# Refining a nanobody against a RelE/ParE family toxin

The starting design is a nanobody lying across the helices and an adjoining strand of its target, a type II toxin-antitoxin system RelE/ParE family toxin from Eubacteriales. All structures and binding changes here are computational predictions, not observations.

Target: MYDISFFKDKNGKSPVLEYINKLEEKSSNDKRARVKLDKINKSFQLLREKGTTIGAPIIRNLEKNIYKIRVLDSRFFFLREGNTFVMISHFIKNTQKTPEKEKNIARKRWREFYDNISDK

Starting nanobody: EVQLVESGGGLVQPGGSLRLSCAASGFTRSVNQWAWFRQAPGKEREGVSGIITFGSIAYYADSVKGRFTISSDNAKNTVYLQMNSLRPEDTAVYYCARVDRLRTSPLDPSTYDYWGKGTLVTVSS

Predicted complex (target, then binder):
């Protein structure tokens, strides 16, 4: 079984956790938000149980140790560090291809994550 | 308004087991985060274990990994700490903590808004 952790930005916030908190706030009055929250919950549980062996089309490798997991119209980038998956970004897909902007955000956070480790 | 009530503390011999429970009263959100902290006499309060109820993602201090298991029951608004292979150094007052959102730093006391009064665990011959 794998561990999940969350990237923390310079303000001490996780972009992924902030999205989930916002989605939960909407779920009391929005059925689509409730369904999406439930599917993300189950997808994270599956990621903990199976890791990246889930494979395409659910999980795809972007580059190096950066992966993407798909849940409905949401995409979550994460990196694999040993037995831990670190959730680093989220976006809503509105085109067939992952926008280059979103890939660059993931690459930046990947770099920030490893810069913090090397300083320690 | 949330109130937290711990139970299950007591005296146990080294190598023994205890199960702590913490029940929340009051209405709370479906996405929440719990933790257990402990404080031994003369020491600072330290994080023991945490759980994010979303994805059932658990965290453990290195000193308790493999011996302690955190779990939750959302229907009962309750968190549990199963403590196995107990050692004298596990002796402390154990506190339940909760926040009704997801935050980073699950073993940091400042993460949590609500606290129980604590339950004493004594591990001694």
């Amino acid at each position: 079984m794998y561990d999940i952790s969350f990237f923390k930005d310079k303000n001490g916030k996780s972009p992924v956790l902030e999205y989930i908190n916002k989605l939960e706030e909407k779920s009391s009055n929005d059925k689509r938000a409730r369904v999406k929250l439930d599917k993300i919950n189950k997808s994270f549980q599956l990621l903990r149980e199976k890791g990246t062996t889930i494979g395409a089309p659910i999980i795809r490798n972007l580059e190096k140790n950066i992966y993407k997991i798909r849940v409905l119209d949401s995409r979550f980038f994460f990196l694999r560090e040993g037995n831990t998956f670190v959730m680093i970004s989220h976006f809503i897909k509105n085109t067939q291809k992952t926008p280059e902007k979103e890939k660059n955000i993931a690459r930046k956070r990947w770099r920030e994550f490893y810069d913090n480790i090397s300083d320690k | 308004e949330v109130q937290l009530v711990e139970s299950g503390g007591g005296l146990v011999q080294p190598g023994g087991s205890l199960r702590l429970s913490c029940a929340a009263s009051g209405f709370t959100r479906s996405v929440n985060q719990w933790a257990w902290f402990r404080q031994a006499p003369g020491k600072e309060r330290e994080g023991v274990s945490g759980i994010i109820t979303f994805g059932s993602i658990a965290y453990y201090a290195d000193s308790v990994k493999g011996r302690f298991t955190i779990s939750s029951d959302n229907a009962k608004n309750t968190v549990y700490l199963q403590m196995n292979s107990l050692r004298p150094e596990d002796t402390a007052v154990y506190y339940c903590a909760r926040v009704d959102r997801l935050r980073t730093s699950p073993l940091d006391p400042s993460t949590y808004d609500y606290w129980g009064k604590g339950t004493l665990v004594t591990v001694s011959s």

Numbering is sequential along each chain. The nanobody's CDR1 gathers around target E24. CDR2 sets F54 in a largely hydrophobic patch between the target's helices and lays I57 against the strand. CDR3 stretches from target E18 and N21 to the loop bearing K8 and S14.

Each round makes replacements in the best nanobody so far, called the reference, and is compared with it.

## The helical face and its borders

Round 1 makes S to T at positions 30 and 56. S30 hydrogen-bonds to target E24, and the S56 backbone to target R48. Predicted binding afterward is about the same, so the reference stays. Both threonines reach the same partners through their backbones, which may explain the tolerance.

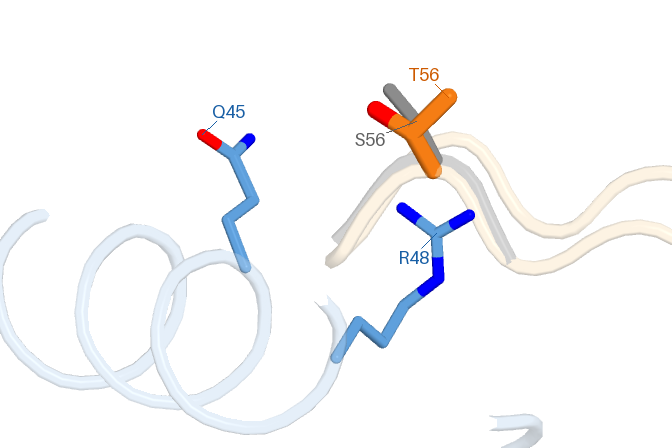
S to T at position 56 near target Q45 and R48, with the old side chain gray, the new one orange and target residues blue. Here and below, any dashes link polar atoms that lie close in one sampled model; only those that persist from model to model count as bonds in the text.

Round 2 combines F to L at position 54, G to M at 55 and L to T at 102. F54 touches target I20, L37, I40, N41 and F44; the G55 backbone bonds to target N41 and R48; L102 meets target L17, I20 and N21. In this variant, the modelled interaction is greatly weakened. No reliable pose emerges, though methionine may crowd a close backbone approach.

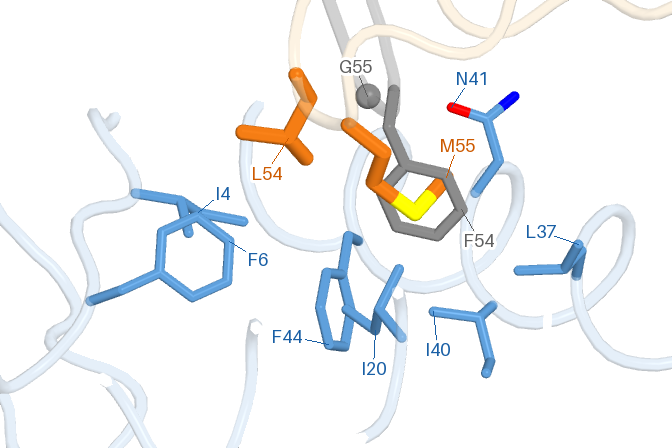
F to L at position 54 and G to M at 55, with target I20, L37, N41 and F44.

Round 3 tries V to W at position 31, which rests against target E24, and S to G at 105, which hydrogen-bonds to target K8. Binding rises, per the model, and both replacements enter the reference. W31 reaches target N41 as well as E24, and R101 gains a salt bridge to target E25. G105 makes no lasting contact, S30 loses its side-chain bond, and L102 leaves target I20. The broad tryptophan ring plausibly outweighs these losses, but its effect is not isolated.

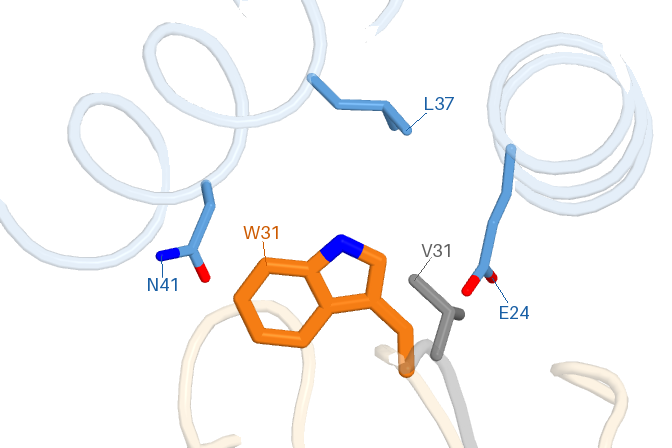
V to W at position 31, with target E24, L37 and N41.

## The strand and the acidic helix

Round 4 makes S to D at position 56, I to L at 57 and L to D at 102. The old residues contact, respectively, target R48, target I4 and F6, and target L17 and N21. Computed binding is far weaker, with no dependable pose. A carboxylate beside hydrophobic target L17 is one likely cost.

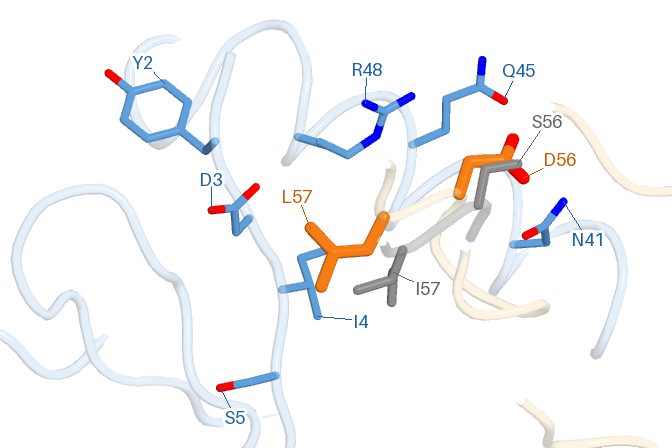
I to L at position 57 and S to D at 56, with target I4, Q45 and R48.

Round 5 makes R to Y at position 29, R to I at 101 and R to K at 103. R29 forms a salt bridge with target E24, R101 pairs with target E18 and E25, and R103 grazes target L17. The predicted interaction is sharply weakened. The nanobody sits differently, with Y29 on target S14, L17 and E18, I101 on target S5, and K103 by target D3 and R48. The lost salt bridges probably help set the reference's orientation.

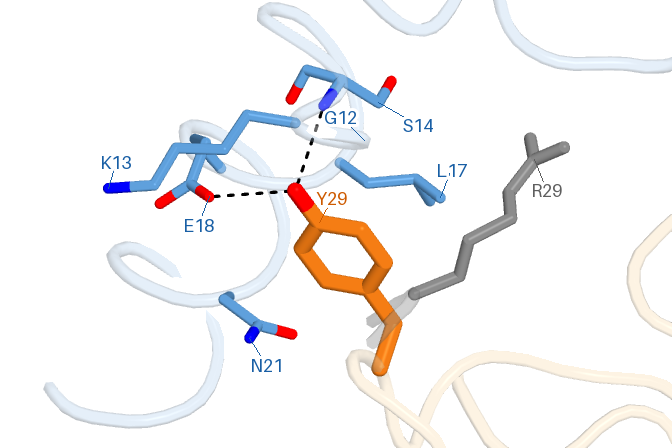
R to Y at position 29 near target S14, L17 and E18, with the old binder laid onto the new pose.

Round 6 tries R to H at position 29, R to I at 103 and T to N at 104. R29 engages target N21 and E24, R103 brushes target L17, and T104 lies against target K8 and S14 while bonding to the target's G12 backbone. Modelled binding drops steeply. The pose is too uncertain to reveal which replacement is responsible.

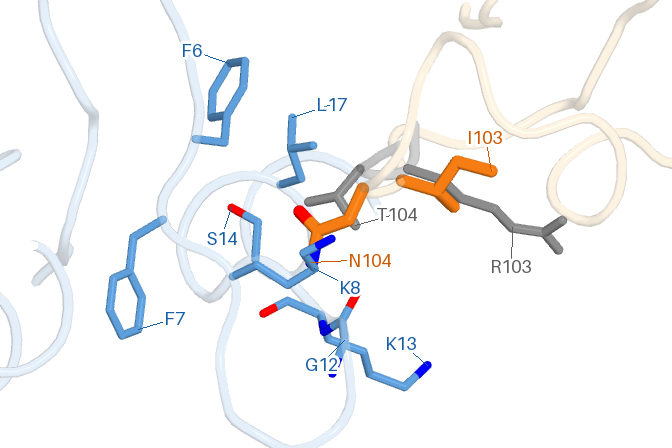
T to N at position 104 and R to I at 103, laid onto the earlier pose near target K8, S14 and L17.

## The hydrophobic patch and its neighbors

Round 7 makes F to D at position 54, S to K at 56 and Y to H at 59. F54 occupies the hydrophobic patch, S56 bonds to target R48, and Y59 to the backbone of target I4. Binding is predicted to be much weaker, and no clear placement results. Burying aspartate among nonpolar side chains is a likely penalty, since it must shed water without gaining a charged partner.

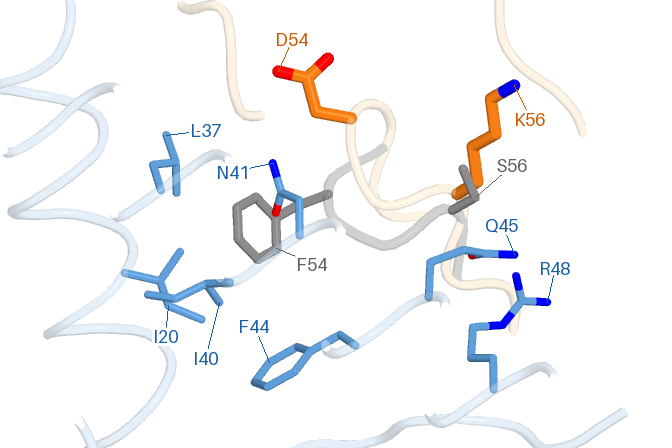
F to D at position 54 and S to K at 56, with target I20, L37, F44 and R48.

Round 8 combines S to E at position 30, Y to L at 59 and L to A at 102. These positions contact target E24, target I4, and target L17 and N21, respectively. The computed interaction is severely weakened. E30 gains a salt bridge to target R34, but L59 loses the strand and A102 keeps only its backbone bond. R101 also parts from target E18. One new charge pair apparently cannot repay such widespread losses.

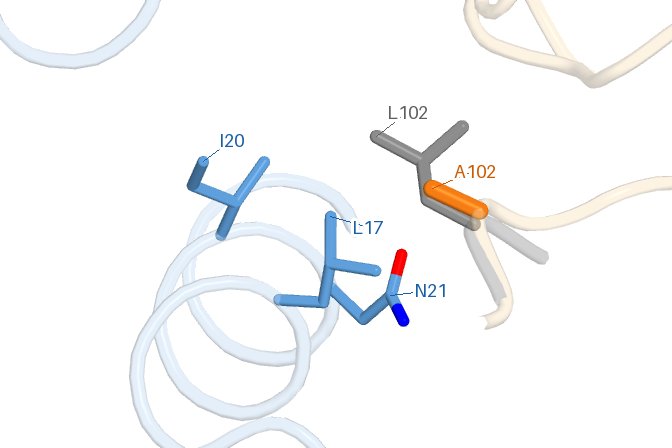
L to A at position 102, with target L17, I20 and N21.

## The target's loop and the CDR2 turn

Round 9 tries L to Y at position 102, beside target L17 and N21, and T to W at 104, beside target K8, G12 and S14. Binding falls sharply, per the model. No trustworthy pose remains; the aromatic rings may be too bulky here.

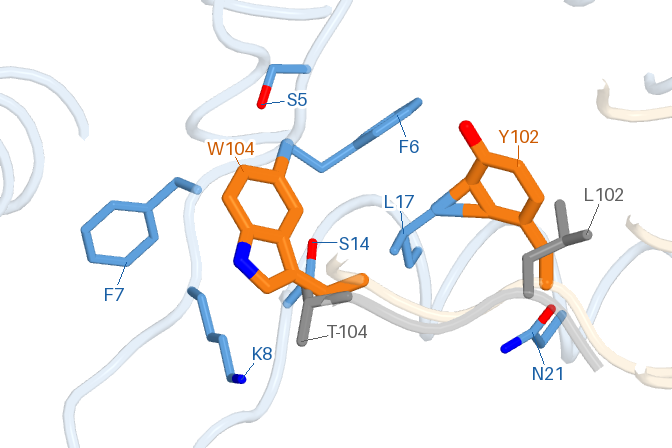
T to W at position 104 and L to Y at 102, with target K8, S14, L17 and N21.

Round 10 makes S to R at position 30, S to G at 56 and T to V at 104. The serines bond through their backbones to target E24 and R48, respectively, and T104 sits on the target's loop. Predicted binding is stronger, and this variant becomes the reference. R30 forms a salt bridge with target D38 despite lying against positively charged target R34, while R29 loses its own bridge. G56 keeps the backbone bond, and V104 keeps the loop packing without bonding to target G12. The new charge pair may help, though the credit cannot be divided.

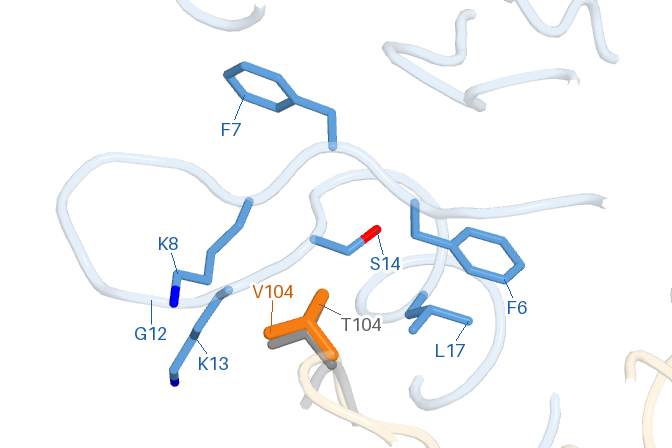
T to V at position 104, with target K8, G12 and S14.

Round 11 makes G to A at position 56, whose backbone bonds to target R48. The modelled interaction is essentially preserved, and the reference keeps glycine. A56 retains the bond and L102 regains target I20, suggesting that a small side chain fits here without adding much.

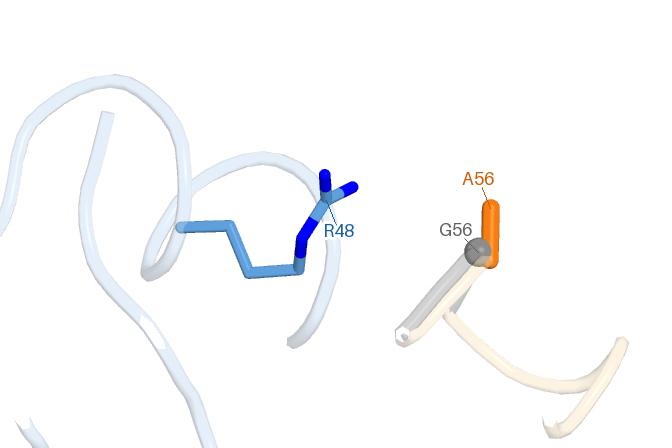
G to A at position 56, with target R48.

Round 12 tries G to N at position 55, whose backbone bonds to target N41 and R48. Computed binding drops heavily. N55 touches target N41 but no longer bonds to it, G56 loses target R48, and I52 leaves target F6. Lacking a side chain, glycine probably permits a close-fitting turn that asparagine distorts.

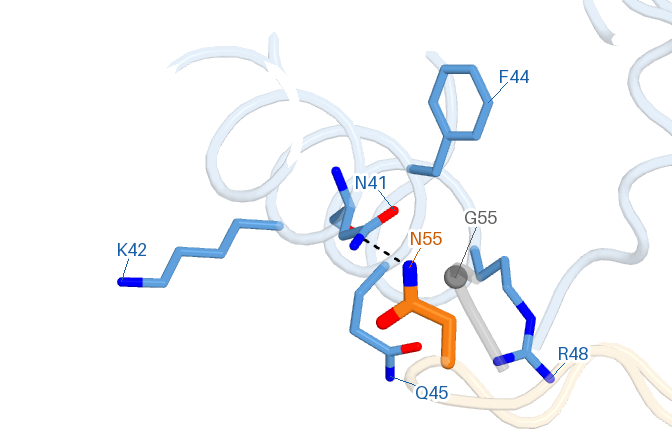
G to N at position 55, with target N41, F44 and R48.

## From the charged rim to the center

Round 13 makes R to S at position 30, W to V at 31 and V to S at 104. R30 meets target R34 and D38, W31 target E24 and N41, and V104 target K8 and S14. Binding is predicted to be weaker. S30 bonds to target E24, V31 touches target E24 and L37, and S104 keeps only target K8. R29 recovers its salt bridge, but the smaller side chains seem to surrender too much contact.

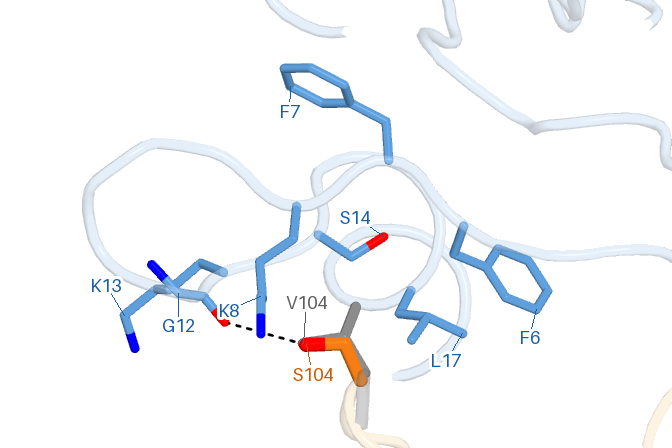
V to S at position 104, with target K8 and S14.

Round 14 pairs R to G at position 30 with R to K at 101. R30 bridges to target D38, while R101 bridges to target E18 and leans on target N21. The predicted interaction is greatly weakened, leaving the pose unresolved. Glycine removes a charge and lysine may not reproduce arginine's geometry; either could matter.

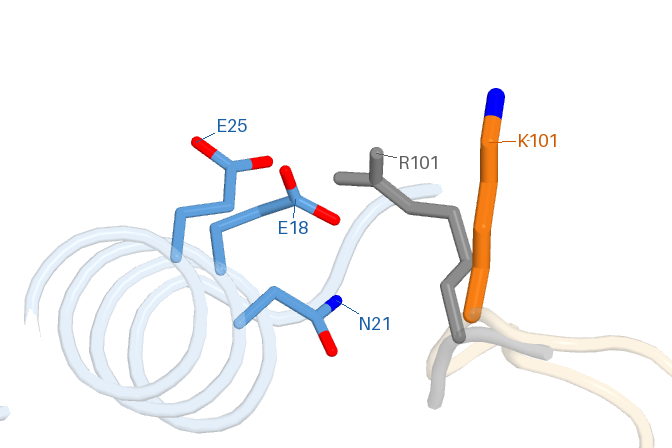
R to K at position 101, laid onto the earlier pose near target E18, N21 and E25.

Round 15 tries F to I at position 54, which touches target I20, L37, I40, N41 and F44. Modelled binding rises, and the replacement is kept. I54 gives up target F44 but holds the rest. Meanwhile I52 reaches target L17, L102 reaches target I20, and the W31 backbone bonds to target E24. The more compact, branched side chain may let the surrounding loops settle closer.

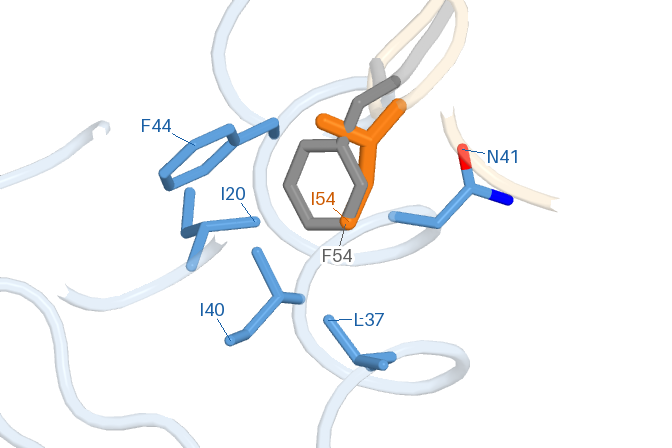
F to I at position 54, with target I20, L37, I40, N41 and F44.

## The whole interface

The best design comes from round 15 and is predicted to bind far better than the start. It carries the new residues R30, W31, I54, G56, V104 and G105.

Final nanobody: EVQLVESGGGLVQPGGSLRLSCAASGFTRRWNQWAWFRQAPGKEREGVSGIITIGGIAYYADSVKGRFTISSDNAKNTVYLQMNSLRPEDTAVYYCARVDRLRVGPLDPSTYDYWGKGTLVTVSS

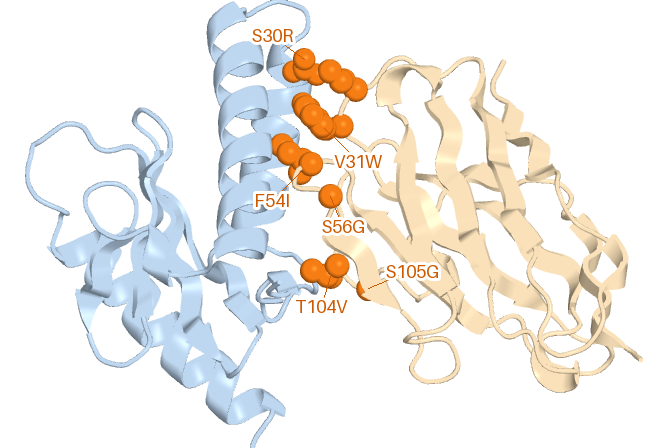
The final complex, with the target pale blue, the binder pale orange and side chains that differ from the start as orange spheres.

The predictions favor a hydrophobic center on the binder: isoleucine over phenylalanine at 54, supported by I52, I57 and L102, with Y59 bonding to the target's strand. The adjacent turn does best with glycine at 55 and accepts glycine or alanine at 56. At the rim, the favored combination has arginines at 29, 30 and 101 facing the target's acidic residues, a broad tryptophan at 31 and a compact valine at 104.

The clearest thing to avoid is asparagine at 55. From combined replacements, and so less certainly, the predictions also discourage aspartate at 54 or 102, shrinking L102, aromatic bulk at 102 and 104, and removing the rim arginines.